# Antibody Fv mutations at a helix-and-loop surface of a Rhodobacterales putative endonuclease

The binder, an antibody Fv, covers two helical stretches and their connecting loop on a putative endonuclease from Rhodobacterales. This surface mixes acidic, basic and nonpolar side chains. All structures and outcomes described here are computed, and none comes from an experiment.

Target sequence: MSTEILPPALDARRQTGRASYEDGVAAEDGVARHYEGLGARVVARRWRGPGGEIDLVCVQGVDIVFVEVKKAETHDEAAMRLSGTQLARICASAEAWLADHDSGLACARVDLALVDGAGRIAVIENVSLV

Starting Fv: VH: EVQLVESGGGLVKPGGSLRLSCAASGFTFSDYSMHWVRQTPEKRLEWVATINSDGSSTYFPDSVKGRFTISRDNAKNSLYLQMNSLRAEDTAVYYCARSPDDDPGDWSYALDVWGQGTTVTVSS VL: DIVMTQTPLSLSVTPGQPASISCKSSQRLPNSSATVGLNWYLQKPGQSPQLLIYYVERRSSGVPDRFSGSGSGTDFTLKISRVEAEDVGVYYCMQSENHRITFGGGTKVEIK

Co-folded model of the target and the binder:
Amino acid sequence: MSTEILPPALDARRQTGRASYEDGVAAEDGVARHYEGLGARVVARRWRGPGGEIDLVCVQGVDIVFVEVKKAETHDEAAMRLSGTQLARICASAEAWLADHDSGLACARVDLALVDGAGRIAVIENVSLV
Amino acid sequence: EVQLVESGGGLVKPGGSLRLSCAASGFTFSDYSMHWVRQTPEKRLEWVATINSDGSSTYFPDSVKGRFTISRDNAKNSLYLQMNSLRAEDTAVYYCARSPDDDPGDWSYALDVWGQGTTVTVSS
Amino acid sequence: DIVMTQTPLSLSVTPGQPASISCKSSQRLPNSSATVGLNWYLQKPGQSPQLLIYYVERRSSGVPDRFSGSGSGTDFTLKISRVEAEDVGVYYCMQSENHRITFGGGTKVEIK
């Protein structure tokens, strides 16, 4: 098949792409543990909605927290990877999740979880209201 | 250390051509959209060109569309601006700048690192 | 294209006093696009521009907390609660809606 995209003999490029995918999964796992350490319960991962995937859905007390995970060398760089189009898509999927799973009594928010090159986590809460 | 270094500026006559280069170091170049922004003698900042992280999309303002071309070589960590049919109003300091790029085709640009600039003078 | 109009064009401030810079867009910026597309830059004398505020109100790393941004729709503001000597320079707002980046005309801040 195409050697430009997936050449069997060019394992370094393929391995780099696989490593990037696995790094993303590791970042999501770290963020899930972060929210669990704060007393939240992770109720869904990589949930597919009409706007696309939501990385994590958490319940924290009376709140439903929809979490987008971004990784970069610094927390600022990770934050800057969120786009307006992506935020709109995440909000659309969050609304669909609430319609399917909530009686209308919960408070909901969208958080941006930032993972730096050392695996340190910072959170920008409630990014959908800005 | 994250660094962008422009080169290729100089004096050129109207109608001439010039090619600017920007060398990137200290970061994974292929993870970023790249931009050219110029600063006029009046200190106005004007966007000149954008290229997404894999080079598949480019964007230009009407003032330079058709005259300027932006390209990148991710293997060499290099960004280029080919400027043709130069005019006096193209006289400026030209900066390259980066923005994180997680979703090609989106337009949320935070120009978090800028180079030092290279001066282009278009004069008879 | 969306025109960004900054006021004032220049500002002369006694050290320790507040400063406020306005940036108005010619079209309403959608909430999600404004959040991620409205930025502020500072160009100190002899330097390249540097990112100061992103996402309307988020300070870039290393930016002192005396800088704050706010706004929505067409009206955006950068405030400096106590101006210091190192804050001298030209401030620019920027938007990037639909890949078409435009900057404000700049506001020069000087110390009296």
């Amino acid at each position: 098949m195409s050697t430009e995209i997936l050449p069997p003999a060019l394992d370094a490029r393929r391995q780099t792409g696989r490593a990037s995918y696995e790094d993303g999964v590791a970042a999501e796992d770290g963020v899930a543990r972060h929210y669990e350490g704060l007393g939240a319960r992770v109720v869904a991962r990589r949930w597919r909605g009409p706007g696309g995937e939501i990385d994590l859905v958490c319940v924290q007390g009376v709140d439903i927290v929809f979490v987008e995970v971004k990784k970069a060398e610094t927390h600022d760089e990770a934050a800057m990877r969120l786009s307006g189009t992506q935020l709109a898509r995440i909000c659309a999927s969050a609304e669909a999740w609430l319609a399917d799973h909530d009686s209308g009594l919960a408070c909901a928010r969208v958080d941006l979880a930032l993972v730096d090159g050392a695996g340190r986590i910072a959170v920008i809460e409630n990014v959908s209201l800005v | 250390e994250v660094q962008l270094v422009e080169s290729g500026g100089g004096l050129v006559k109207p109608g001439g051509s010039l090619r600017l280069s920007c060398a990137a170091s200290g970061f994974t170049f292929s993870d970023y959209s790249m931009h050219w922004v110029r600063q006029t003698p009046e200190k106005r900042l004007e966007w000149v060109a954008t290229i997404n992280s894999d080079g598949s999309s480019t964007y230009f303002p009407d003032s330079v569309k058709g005259r300027f071309t932006i390209s990148r070589d991710n293997a060499k960590n290099s960004l280029y601006l080919q400027m043709n049919s130069l005019r006096a109003e193209d006289t400026a300091v030209y900066y390259c700048a980066r923005s994180p790029d997680d979703d090609p085709g989106d337009w949320s640009y935070a120009l978090d690192v800028w180079g030092q600039g290279t001066t282009v003078t278009v004069s008879s | 294209d969306i025109v960004m109009t900054q006021t004032p064009l220049s500002l002369s401030v006694t050290p320790g006093q507040p400063a406020s810079i306005s940036c108005k867009s010619s079209q309403r910026l959608p909430n999600s696009s404004a959040t991620v597309g409205l930025n502020w830059y500072l160009q100190k004398p002899g330097q390249s521009p540097q990112l100061l505020i992103y996402y309307v109100e988020r300070r870039s790393s290393g930016v002192p907390d005396r800088f704050s941004g706010s706004g929505s729709g067409t009206d955006f503001t950068l405030k400096i609660s106590r101006v210091e000597a190192e804050d001298v320079g030209v401030y620019y707002c920027m938007q990037s809606e639909n890949h078409r980046i435009t900057f404000g005309g700049g506001t020069k801040v000087e110390i009296k």

Numbering is sequential along each chain and follows no antibody scheme. Binder residues carry a VH or VL prefix, and unprefixed residues belong to the target. Each design is made from and compared with the baseline, the best design so far, initially the starting Fv.

## VL R58L

VL R58L is predicted to be harmful. The CDR-L2 arginine lies against target I124. Leucine might seem a good partner for isoleucine, but the mutant cannot be placed reliably, leaving the cause open.

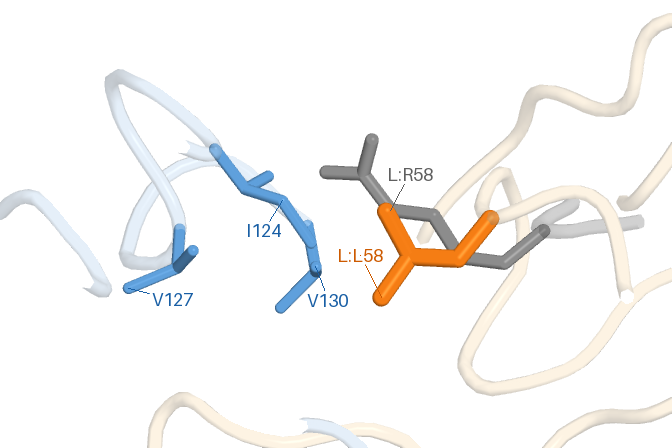
VL R58L near target I124, V127 and V130, with the old side chain gray, the new one orange and target residues blue. Each close-up shows one of several predicted models, with close polar atoms joined by dashes; some don't hold up in repeat predictions, and the text doesn't count them.

## VH P100L and VL V36I

With VH P100L and VL V36I together, predicted affinity decreases. The CDR-H3 proline rests on target M80 and R81, whereas the CDR-L1 valine has no lasting target contact. The new complex is uncertain, and this design cannot separate the two mutations.

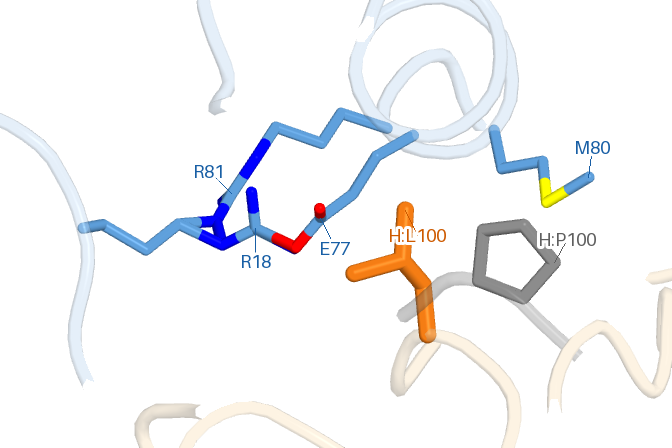
VH P100L with target R18, E77, M80 and R81.

## VH Y32E

Predicted affinity decreases with VH Y32E. The CDR-H1 tyrosine hydrogen-bonds to target E77. Glutamate puts a negative charge in place of that donor, so repulsion is plausible, although no dependable pose confirms it.

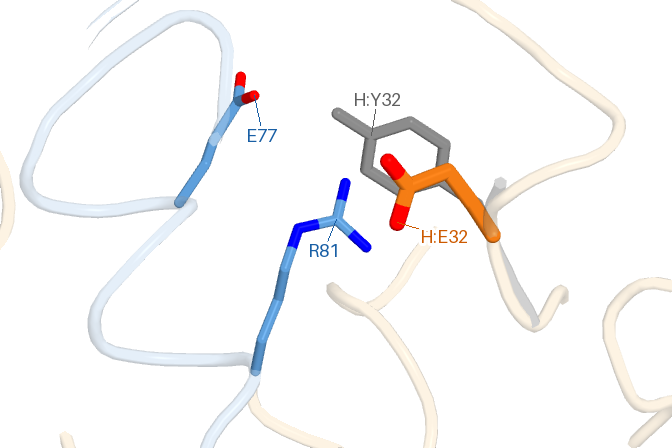
VH Y32E, overlaid on the earlier pose, with target E77 and R81.

## VH S108Y

VH S108Y decreases predicted affinity. The small CDR-H3 serine sits against target S83 in the connecting loop. A bulky ring may not fit there, but the mutant's placement is too uncertain to tell.

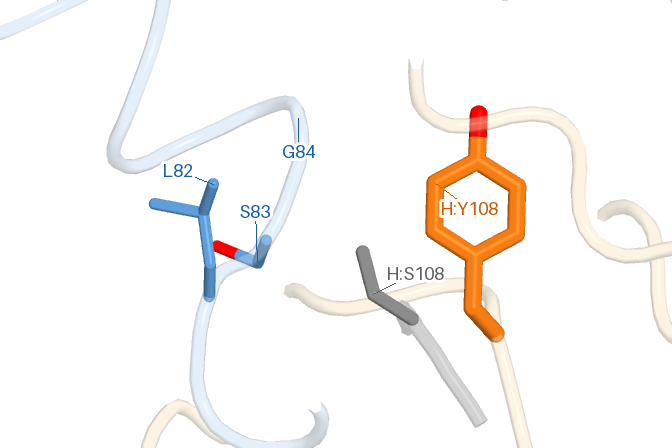
VH S108Y beside target L82, S83 and G84.

## VH D101M

Predicted affinity increases greatly with VH D101M, and this design becomes the baseline. The CDR-H3 aspartate only grazes target R81, while methionine packs against both R81 and S83. Its flexible, nonpolar chain probably suits the hydrocarbon portion of the arginine and costs less to remove from water.

Elsewhere, VH D106 gains a hydrogen bond to the G84 backbone. VH P100 and VH D102 lose their packing against R81, and VH D102 loses its salt bridge with K70.

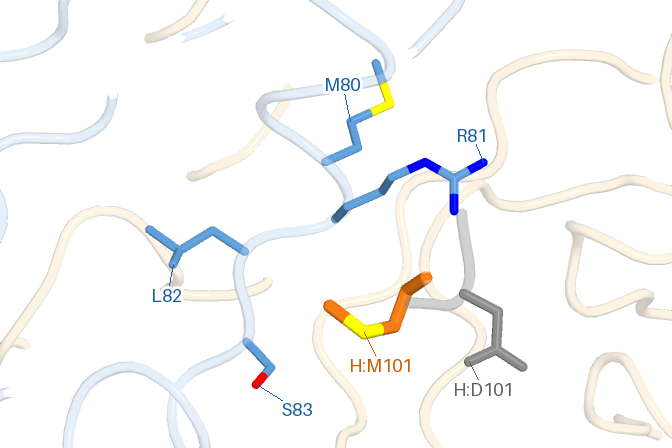
VH D101M with target M80, R81, L82 and S83.

## VL Y54F

The framework mutation VL Y54F is predicted to be harmful. Phenylalanine keeps the ring's contacts with target D76, A79 and M80 but lacks the hydroxyl that hydrogen-bonds to D76. That missing bond is the likely cost.

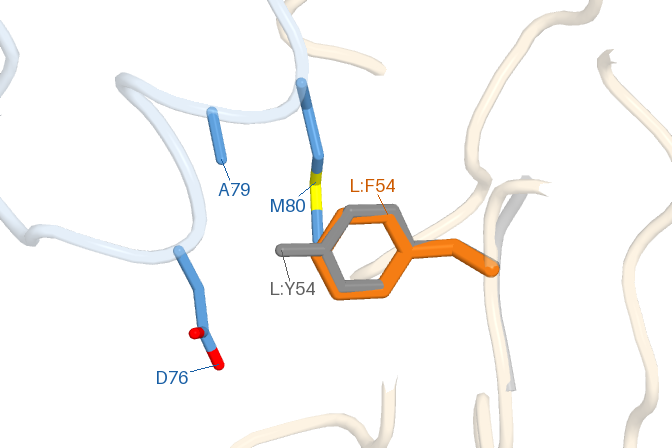
VL Y54F with target D76, A79 and M80, the old binder overlaid on the new pose.

## VL S60L

VL S60L increases predicted affinity and joins VH D101M in the baseline. The CDR-L2 serine scarcely reaches target D76, whereas the longer leucine rests against it, suggesting that added surface contact helps even beside an acid. VH S108 also gains contact with S83 and VL Y55 a hydrogen bond to the L82 backbone, while the bond from VH D106 to G84 disappears.

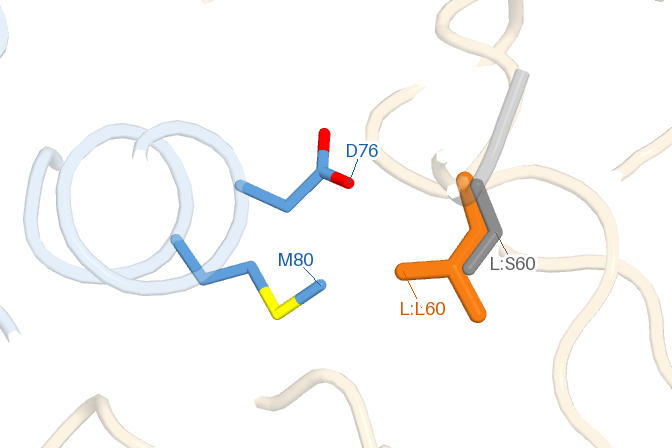
VL S60L beside target D76 and M80.

## VH P100L and VL Y54S

Combining VH P100L with VL Y54S is predicted to be very harmful. In the baseline, the proline contacts target E77 and M80 and hydrogen-bonds to R81 through its backbone, while the tyrosine covers D76, A79 and M80. Both mutations could disturb packing around M80, but no trustworthy pose emerges and their shares are unresolved.

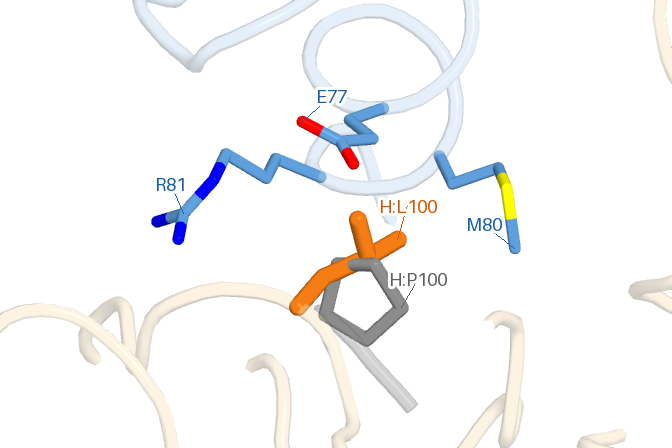
VH P100L with target E77, M80 and R81.

## VL N31I and VL T35E

Predicted affinity decreases sharply with VL N31I and VL T35E, both in CDR-L1. VL position 31 has no persistent target contact before or after. The threonine touches target L82, S83, G84 and L87, and glutamate keeps none of these contacts, perhaps because a charge suits this leucine-flanked patch poorly. Neither mutation is tested alone.

The pose also shifts. VH M101 meets M80 and VH W107 meets S83, while VH D102 loses a salt bridge with R81 and VH D106 releases S83.

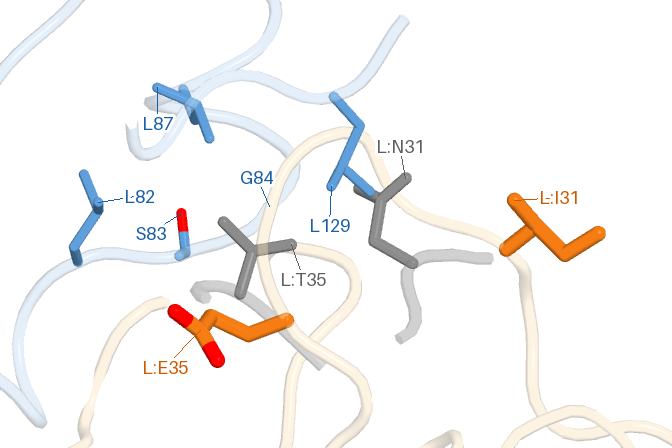
VL T35E and VL N31I with target L82, S83, G84, L87 and L129.

## VH P100Q and VL T35L

The pair VH P100Q and VL T35L is predicted to be harmful. Glutamine preserves the contacts with target E77 and M80 and hydrogen-bonds to R81, but leucine retains only L82 among the threonine's partners. VL Y55 gains a bond to the A79 backbone.

Lost are the VH Y32 bond to E77, the VH D102 salt bridge with R81 and the VL A34 contact with V127. These losses may explain the result, though they cannot be assigned to either mutation.

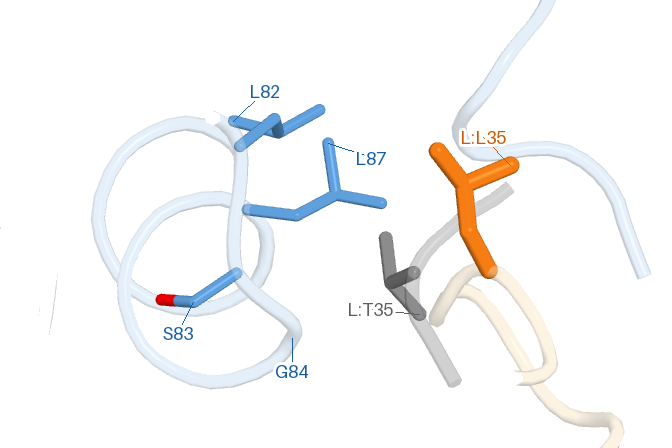
VL T35L with target L82, S83, G84 and L87.

## VH D106L

With VH D106L, predicted affinity decreases. The CDR-H3 aspartate touches and hydrogen-bonds to target S83, whereas leucine merely brushes G84. The binder shifts, bringing VH W107 against L82, S83 and G84. This apparently fails to offset the lost polar bond, the broken VH D102 salt bridge with R81, and the separation of VH S108 from S83 and VL T35 from L82.

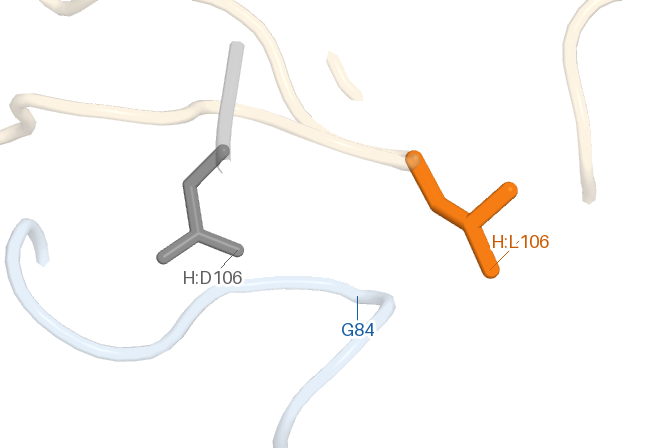
VH D106L near target G84, the old binder overlaid on the new pose.

## VH D112S and VL T35I

Together, VH D112S and VL T35I leave predicted affinity about unchanged, so neither is carried forward. In CDR-H3, serine replaces a like-charge pairing with target E77 by a hydrogen bond and still touches M80. Isoleucine keeps L82 and G84 but gives up S83 and L87.

VL S33 gains contact with L87, VL L51 with M80, and VL Y55 bonds to the A79 backbone. Gains and losses may cancel, or both mutations may matter little.

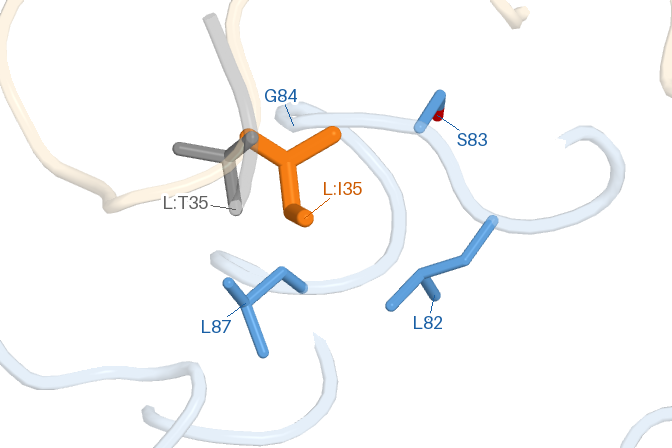
VL T35I with target L82, S83, G84 and L87.

## VH P100L

On its own, VH P100L is predicted to be very harmful. Proline fits against target E77 and M80, and its ring may hold the backbone in position to bond with R81. Leucine is bulkier and lacks that restraint, although without a credible mutant pose this explanation remains an inference.

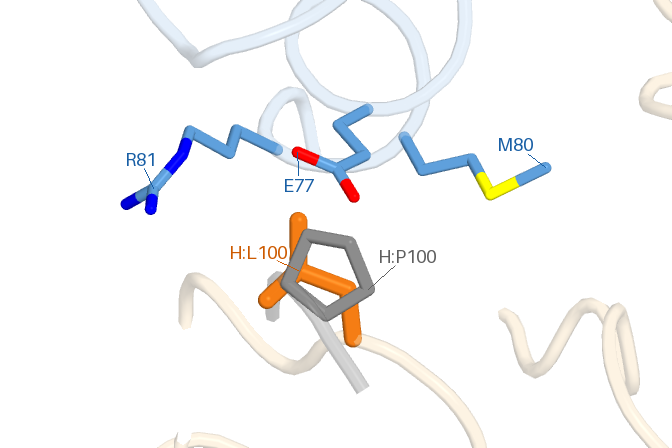
VH P100L beside target E77, M80 and R81.

## VH M101D

The reversion VH M101D decreases predicted affinity. Methionine's packing against target R81 and S83 vanishes, aspartate finds no stable partner, and VH S108 leaves S83. Nonpolar packing appears more useful here than a negative charge, despite the nearby arginine.

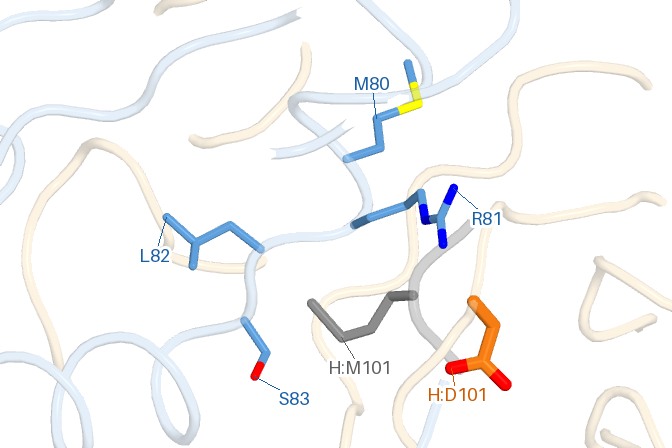
VH M101D with target M80, R81, L82 and S83.

## VL Y54K

VL Y54K causes a large decrease in predicted affinity. Lysine could in principle pair with target D76, but it lacks the flat ring that spans D76, A79 and M80. Lost packing is a reasonable guess, as the mutant complex is poorly defined.

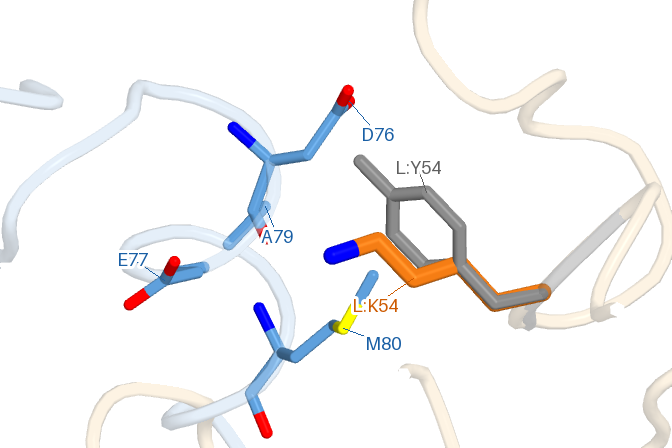
VL Y54K, overlaid on the earlier pose, with target D76, E77, A79 and M80.

## VH A110V and VL T35L

VH A110V with VL T35L is predicted to be helpful, and both enter the baseline. The CDR-H3 valine keeps alanine's contact with target M80 and offers more nonpolar surface. Leucine lies against L82, G84 and L87, giving up S83. VL S33 gains a hydrogen bond to the G84 backbone, and VL A34 trades V127 for V130.

Better nonpolar packing is plausible, but neither mutation can take sole credit, especially as VL T35L also appears in the unfavorable pairing with VH P100Q.

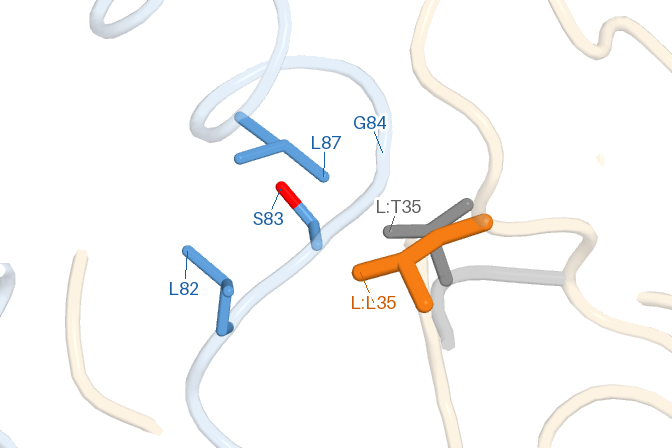
VL T35L beside target L82, S83, G84 and L87.

## The resulting Fv and what the target favors

The best design carries VH D101M, VH A110V, VL T35L and VL S60L. Its predicted affinity is far higher than that of the starting Fv, and its interface is modelled with confidence.

Final Fv: VH: EVQLVESGGGLVKPGGSLRLSCAASGFTFSDYSMHWVRQTPEKRLEWVATINSDGSSTYFPDSVKGRFTISRDNAKNSLYLQMNSLRAEDTAVYYCARSPMDDPGDWSYVLDVWGQGTTVTVSS VL: DIVMTQTPLSLSVTPGQPASISCKSSQRLPNSSALVGLNWYLQKPGQSPQLLIYYVERRLSGVPDRFSGSGSGTDFTLKISRVEAEDVGVYYCMQSENHRITFGGGTKVEIK

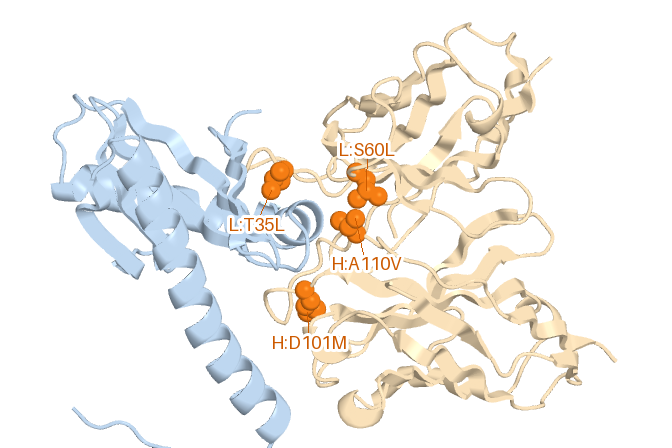
The whole final complex, with the target pale blue, the binder pale orange and side chains that differ from the start as orange spheres.

The predictions favor close packing around target M80, supplied by proline at VH 100, a compact nonpolar residue at VH 110 and tyrosines at VL 54 and VL 55. At VL 54, both ring and hydroxyl appear to matter. They also favor leucine at VL 60 against D76, and methionine over aspartate at VH 101, although that methionine is not among the steady contacts of the final model. An uncharged residue at VL 35 seems to suit the L82 and L87 patch, on the evidence of paired mutations only.

Around this packing, the predictions favor keeping polar partners: VH Y32 for E77, and VH D106 and the small VH S108 for S83. The final model also has salt bridges from VH R98 to E77, VH D102 to K70 and VH D103 to R89, none tested by mutation. The predictions argue against an acid at VH 32, tyrosine at VH 108, and leucine at VH 100, VH 106 or VL 58. Added nonpolar bulk appears most useful where it extends a marginal contact without displacing a proline or a hydrogen bond of the residue it replaces.